How does a small protein grip a helical surface where acids sit beside oily side chains? The target, the bacterial flagellar secretion chaperone FliS, poses this problem. One helix displays hydrophobic L110, V111, I113 and I119, the hydroxyls of S114 and S115, and acidic E117, D118 and E121. Nearby lie L89 and Y92. A binder has to cover the nonpolar groups while finding partners for the polar groups it takes out of water.

The target sequence: MNYSKMLDAYSNSEKKAIVEAEDSHAMVLLLFDELIKTLRVFSQNLDPEKGNSEVRSENMSRALTIIYALQSSLDFEQGGEIAENLFRLYEYARQQVISEAKSLKAEGTLVAISSLEDIREAWVEIRSII

The starting binder, a nanobody: QVQLQESGGGLVQAGGSLRLSCAASGRIFSNSNMGWYRQAPGKERELVATILVPGVTLYADSVRGRFTIARDNAKNTVYLQMNSLNPEDTAVYYCNAKFYDGDTIERVSYWGQGTQVTVSS

Computed backbone of the complex, before any changes:
Amino acid sequence: MNYSKMLDAYSNSEKKAIVEAEDSHAMVLLLFDELIKTLRVFSQNLDPEKGNSEVRSENMSRALTIIYALQSSLDFEQGGEIAENLFRLYEYARQQVISEAKSLKAEGTLVAISSLEDIREAWVEIRSII
Amino acid sequence: QVQLQESGGGLVQAGGSLRLSCAASGRIFSNSNMGWYRQAPGKERELVATILVPGVTLYADSVRGRFTIARDNAKNTVYLQMNSLNPEDTAVYYCNAKFYDGDTIERVSYWGQGTQVTVSS
Repeated sequence: MNYSKMLDAYSNSEKKAIVEAEDSHAMVLLLFDELIKTLRVFSQNLDPEKGNSEVRSENMSRALTIIYALQSSLDFEQGGEIAENLFRLYEYARQQVISEAKSLKAEGTLVAISSLEDIREAWVEIRSII
Repeated sequence: QVQLQESGGGLVQAGGSLRLSCAASGRIFSNSNMGWYRQAPGKERELVATILVPGVTLYADSVRGRFTIARDNAKNTVYLQMNSLNPEDTAVYYCNAKFYDGDTIERVSYWGQGTQVTVSS
């Protein structure tokens, strides 16, 4: 997956902040990195004996907010299959967070984090070429 | 013990097909992202295909449309169907599993020993 195609998967719906939108792709990348961090903290706090329930709840809410923003930003006409795959990945993460907030066991959220990290590594590699 | 066993490599003429298999232990299989990487002589190892989450895959641009990754949960096996092979696909192909230890929340990467794929013109 190349960097240009990944960026094409995000829509111009963020054009209201055009002066900041010179960094619109950088904003998506920041949200992507924050999602990974937030999911890690959520997962680390799922154990009912070792975890902090307030930290878990805060990071659940933050993760769901970030997922909504990332899913809402997708442009399926320009992004095609890449946008569809990103949507499904984000939807998987959303479903696992909701389920695991109830089960208090980190399983699918860890798979989601690993998947996001794989995409992020491909993203960084393309940037370093430039 | 955690193990990844690749099979299905070999010599094939350009335009031909091969199917690689990677068998994994049940615990690693069910809790991991599984995929295929390759390394040609003098080059760095590169991603070929990976299953990210159920129903979502990532392919290198060089193999998109020609290669298909599939996961068989009943057999704890990941396959790579390689069609329309060309000499540039010649490489050692490695099975990879990325697994989080539930206790440490650290991602660990496991690799198979690799299987040689050689495409002659």

Numbering runs sequentially along each chain and follows no antibody scheme. All structures and binding changes here are computed by a structure prediction model, and none is measured. Each candidate is compared with the parent sequence, the best design up to that point.

## Candidate 1

Q: What happens with N to M at position 33, in the binder's CDR1 loop, and Y to R at position 100, in CDR3?

A: Predicted binding is greatly reduced, and the model cannot place the binder reliably. In the parent sequence, N33 hydrogen-bonds to target S114 and S115. Binder Y100 lies against target L110, I113 and S114 and hydrogen-bonds to R40 and E117. Methionine lacks the amide and arginine lacks the ring, so either edit could be responsible.

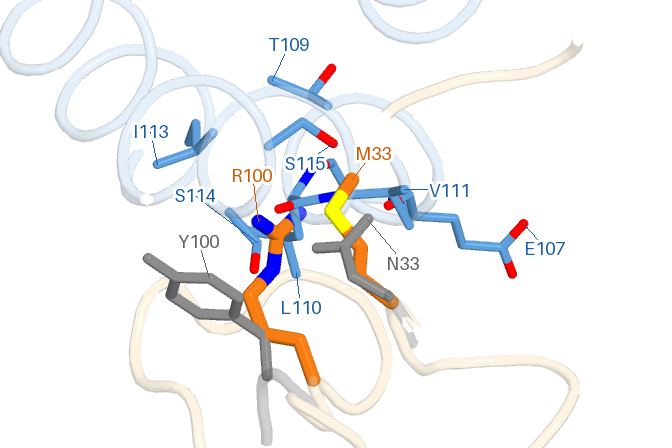
Y to R at 100 and N to M at 33, laid onto the parent's pose near target L110, I113, S114 and S115, with old side chains gray, new ones orange and target residues blue. These views use one predicted model apiece and draw its polar contacts as dashes; a bond that most other predictions lack is treated as absent in the text.

## Candidate 2

Q: How about N to A at position 33, with V to M at 53 and V to S at 56 in CDR2?

A: This candidate scores far below the parent sequence and has no dependable pose. Alanine cannot keep the side-chain hydrogen bonds of N33. Binder V53 had rested on target L89, Y92 and V111, and V56 on N85 and R88. A longer side chain at 53 and a polar one at 56 may disturb that fit, but the effects cannot be separated.

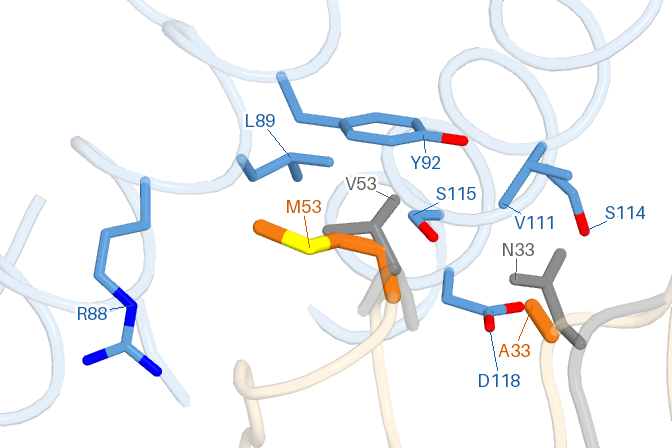
V to M at 53 and N to A at 33, with target L89, Y92, V111, S114 and S115.

## Candidate 3

Q: What follows from M to L at position 34 in CDR1, plus L to T at 52 and T to E at 57 in CDR2?

A: The predicted effect is strongly negative. Binder L52 had covered target S115 and I119, with a backbone hydrogen bond to S115, whereas T52 merely rests on S115. E57 loses the backbone bond to target N85, and residue 34 has no lasting contact in either form. The pose shifts, and binder V53 leaves target L89 and Y92. A hydroxyl at 52 plausibly suits the nonpolar I119 poorly.

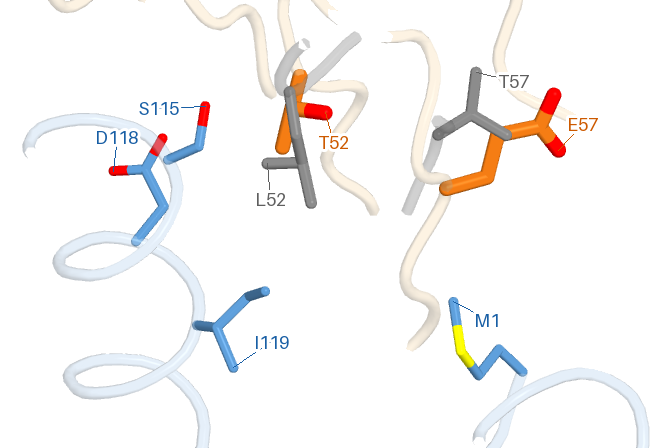
L to T at 52 and T to E at 57, with target M1, S115, D118 and I119.

## Candidate 4

Q: Suppose we make L to N at position 52 and R to Q at position 107, in CDR3?

A: The pair is predicted to weaken binding sharply, leaving the pose uncertain. Binder R107 had hydrogen-bonded to target S114 and formed salt bridges with E117, D118 and E121. Glutamine is shorter and has no charge to offer these acids. N52 also puts a polar amide where leucine met target I119, so both edits are suspects.

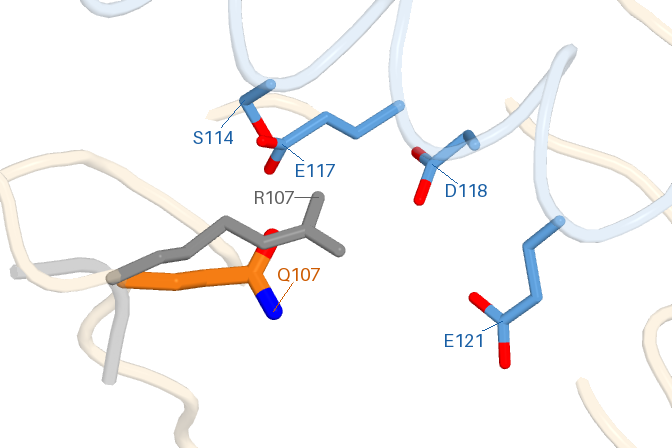
R to Q at 107, with target S114, E117, D118 and E121.

## Candidate 5

Q: And Y to I at position 59, at the end of CDR2, with R to S at 107?

A: It underperforms in silico by a wide margin. Binder Y59 only brushed target M1, and I59 makes a backbone hydrogen bond with it. S107, however, has no persistent target contact, and CDR2 loses its contact with R88 and its bond to N85. The vanished salt bridges are the likeliest cause, though that edit is not tested alone.

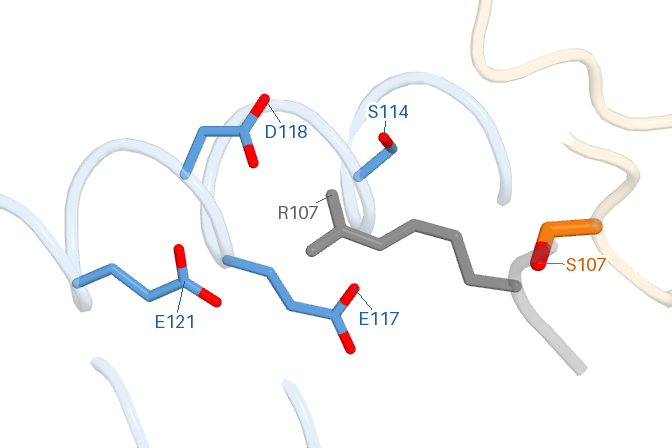
R to S at 107, with target S114, E117, D118 and E121.

## Candidate 6

Q: What do N to L at position 33 and P to T at position 54, in CDR2, do?

A: Predicted binding falls steeply, and no trustworthy pose emerges. Leucine is close to asparagine in size, but its side chain cannot hydrogen-bond to target S114 or S115. Binder P54 had leaned on target Y92, and replacing its ring may also loosen the loop.

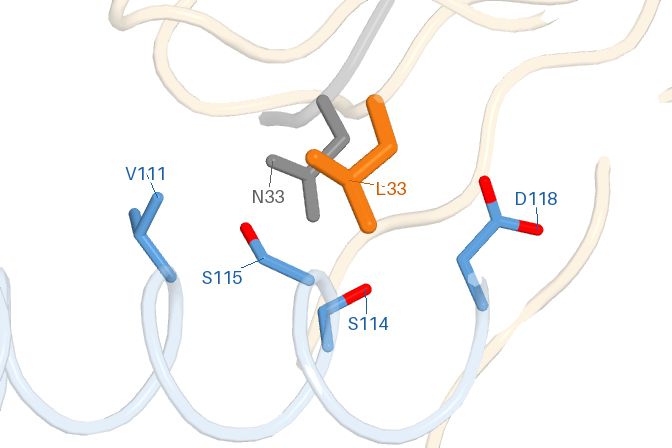
N to L at 33, with target V111, S114, S115 and D118.

## Candidate 7

Q: Where do Y to E at position 59 and Y to K at position 100 lead?

A: The candidate scores well below the parent sequence, and its placement is unresolved. Binder Y59 had little contact to lose, which points toward position 100. Lysine might pair with target E117, but it is a poor substitute for a ring over L110 and I113, and target R40 could repel it.

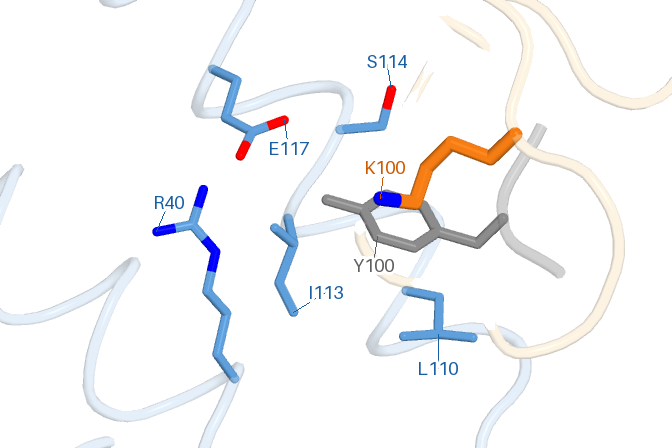
Y to K at 100, with target R40, L110, I113, S114 and E117.

## Candidate 8

Q: What if N to L at position 33 comes with R to T at position 107?

A: The predicted effect is heavily negative, with no reliable pose. Both original binder residues hydrogen-bonded to target S114, and R107 also paired with the neighbouring acids. Leucine and short, neutral threonine probably leave that polar patch short of partners.

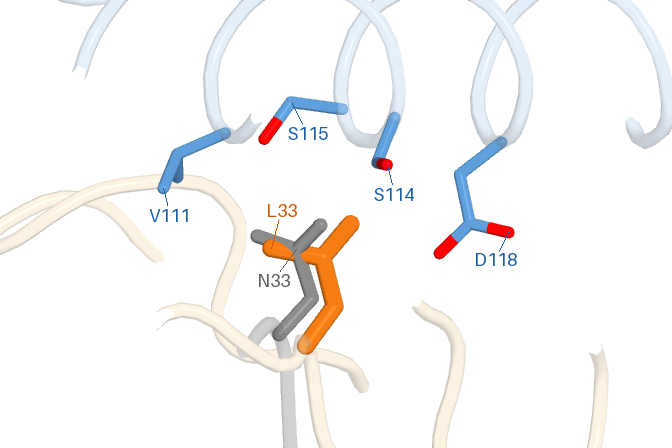
N to L at 33, shown beside target V111, S114, S115 and D118.

## Candidate 9

Q: What comes of L to V at position 52 and L to V at 58 in CDR2, with I to Y at 105 in CDR3?

A: Predicted binding is improved, and this becomes the parent sequence. Binder V52 keeps target S115 and I119 and adds D118. Residue 58 trades packing on M1 for light contact with I119 and A122. Where I105 met target Q44, Y105 lies on S43 and L110. Binder N31 now reaches target V111, and N33 gains hydrogen bonds to D118 and the S114 backbone, although CDR2 contacts with L89 and R88 are lost. Smaller side chains and a broader ring may seat the binder more snugly, but the credit belongs to the set.

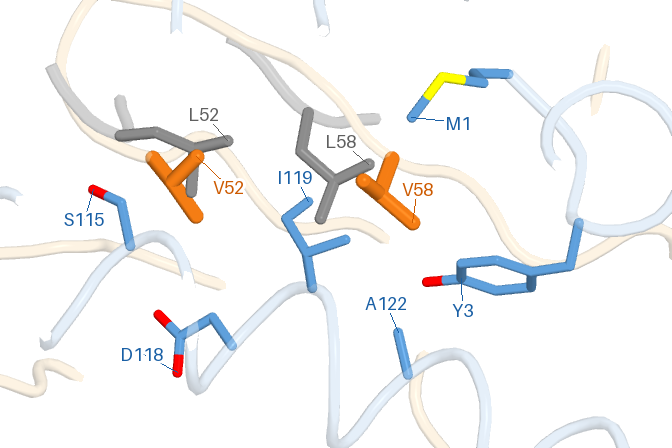
L to V at 52 and 58, with target M1, S115, D118, I119 and A122.

## Candidate 10

Q: How does Y to W at position 59 fare together with Y to W at position 100?

A: It underperforms badly in silico. Binder residue 59 has no stable contact before or after. W100 keeps the packing on target L110, I113, S114 and E117 and the hydrogen bond to E117, but only packs against R40, to which tyrosine hydrogen-bonded. Binder N31 loses V111, and N33 loses its bond to the S114 backbone. The larger ring may push CDR1 out of place, though these contacts hardly explain so large a drop.

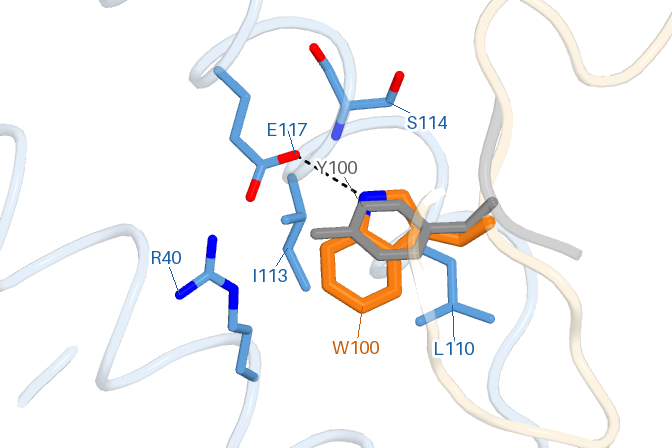
Y to W at 100, with target R40, L110, I113, S114 and E117.

## Candidate 11

Q: What about V to L at position 58, Y to I at 59 and R to H at 107?

A: These edits are predicted to weaken binding greatly. The restored binder L58 packs against target I119, and residue 59 stays clear of the target. H107 only grazes S114 and E117, losing arginine's salt bridges. Histidine is shorter and mostly neutral, and a salt bridge gained between binder K98 and target D118 apparently cannot compensate.

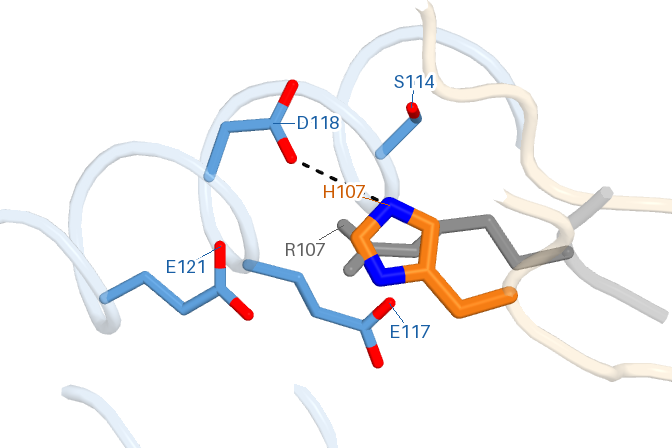
R to H at 107, with target S114, E117, D118 and E121.

## Candidate 12

Q: What is the effect of V to P at position 53 and G to E at position 55, both in CDR2?

A: The candidate scores above the parent sequence and replaces it. Binder P53 keeps valine's contact with target V111 and its backbone bond to S115, but gives up Y92. Residue 55 has no steady contact in either form. Binder K98 gains a salt bridge to target D118, while N33 loses its bond to S115 and Y100 its bond to R40. The contacts do not clearly explain the gain; both edits may stiffen the loop.

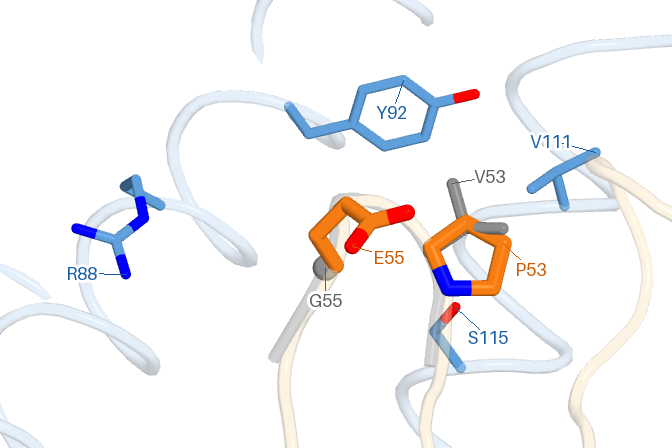
V to P at 53 and G to E at 55, with target R88, Y92, V111 and S115.

## Candidate 13

Q: Now take T to Y at position 57, Y to I at 59 and Y to E at 105. What happens?

A: Predicted binding is reduced. Binder Y57 packs on and hydrogen-bonds to target E81 and N85, where threonine scarcely touched N85, and residue 59 remains peripheral. But E105 abandons the contacts that tyrosine made with target S43, Q44 and L110, and binder K98 loses its salt bridge. Replacing a ring with a charge beside L110 probably costs more than position 57 gains.

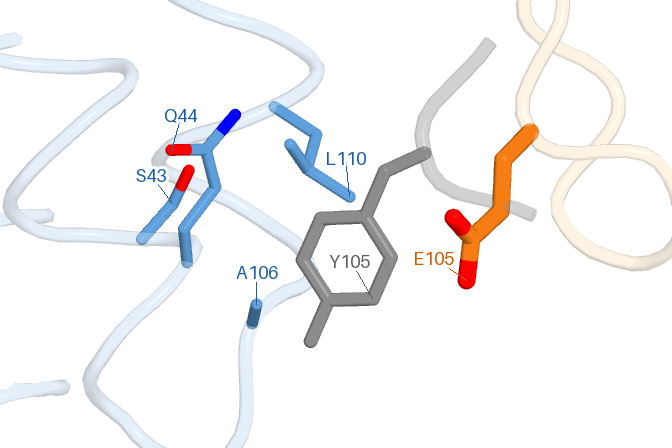
Y to E at 105, with target S43, Q44, A106 and L110.

## Candidate 14

Q: What do N to K at position 33, F to M at 99 in CDR3, and Y to V at 100 produce?

A: The predicted effect is negative. Binder K33 rests on target D118 without asparagine's hydrogen bonds to it or to S114. M99 loses a faint contact with S114, and V100 loses all of tyrosine's contacts, presumably being too short. Binder framework residues Y37 and L47 now meet target E125 and I126, which suggests a repositioning that only partly compensates.

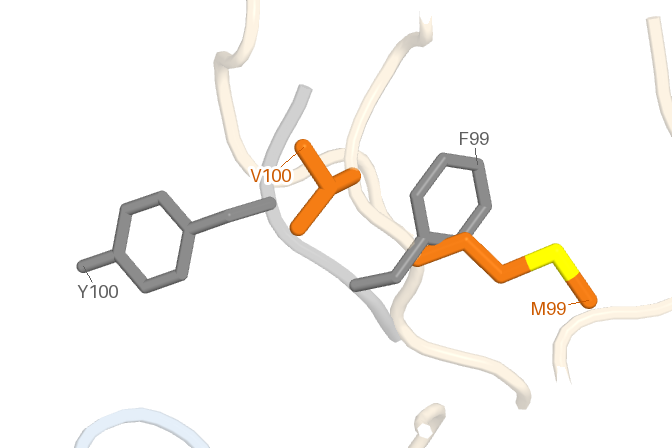
Y to V at 100 and F to M at 99, with the old binder laid onto the new pose and no target residue near enough to draw.

## Candidate 15

Q: How do S to R at position 30 in CDR1, F to R at 99 and D to E at 101 in CDR3 work out?

A: The candidate outperforms the parent sequence in silico, and its edits are kept. Binder S30 had no regular contact, whereas R30 forms a salt bridge with target E107. R99 gives up phenylalanine's slight contact with S114, and residue 101 stays off the target. The new charge pair is the most visible explanation, but it is not isolated.

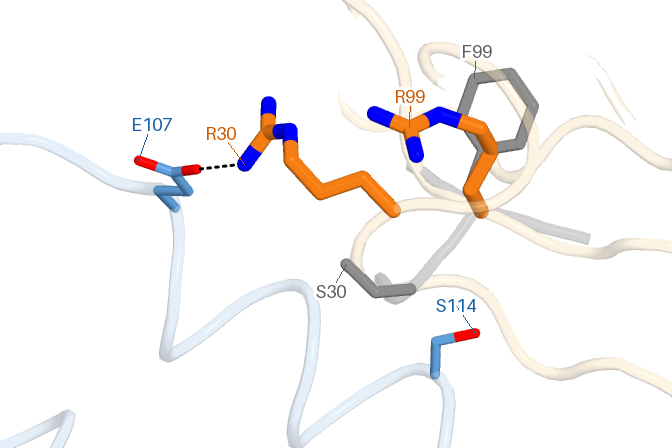
S to R at 30 and F to R at 99, with target E107 and S114.

## What the target asks for

The best design combines the edits of candidates 9, 12 and 15. It scores far above the starting binder, and its interface is predicted with confidence.

Its sequence: QVQLQESGGGLVQAGGSLRLSCAASGRIFRNSNMGWYRQAPGKERELVATIVPPEVTVYADSVRGRFTIARDNAKNTVYLQMNSLNPEDTAVYYCNAKRYEGDTYERVSYWGQGTQVTVSS

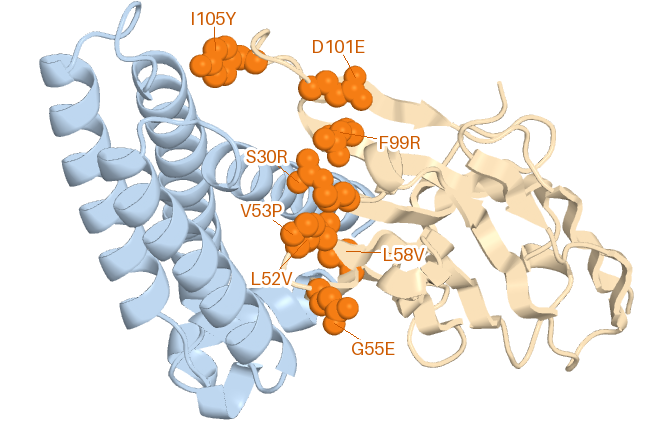
The whole final complex, with the target pale blue, the binder pale orange and side chains that differ from the start as orange spheres.

Since edits always come in groups, preferences at single positions are inferences. The predictions favor a core of three binder residues around target S114: a small amide, N33, bonding to S114 and D118; a tyrosine, Y100, covering L110 and I113 while bonding to E117; and a long cation, R107, pairing with E117 and D118. Every candidate that replaces one of them scores lower.

Around this core, they favor compact nonpolar side chains in the binder's CDR2, with V52 on target S115, P53 on V111, P54 on L89 and Y92, and V56 on N85. They also favor a ring at binder position 105 against target S43, Q44 and L110, and positive charges at 98 and 30 facing D118 and E107.

The edits to avoid, by these predictions, are polar side chains at binder position 52, an acid at 105, nonpolar residues or lysine at 33, charged, smaller or bulkier replacements at 100, and short or neutral ones at 107.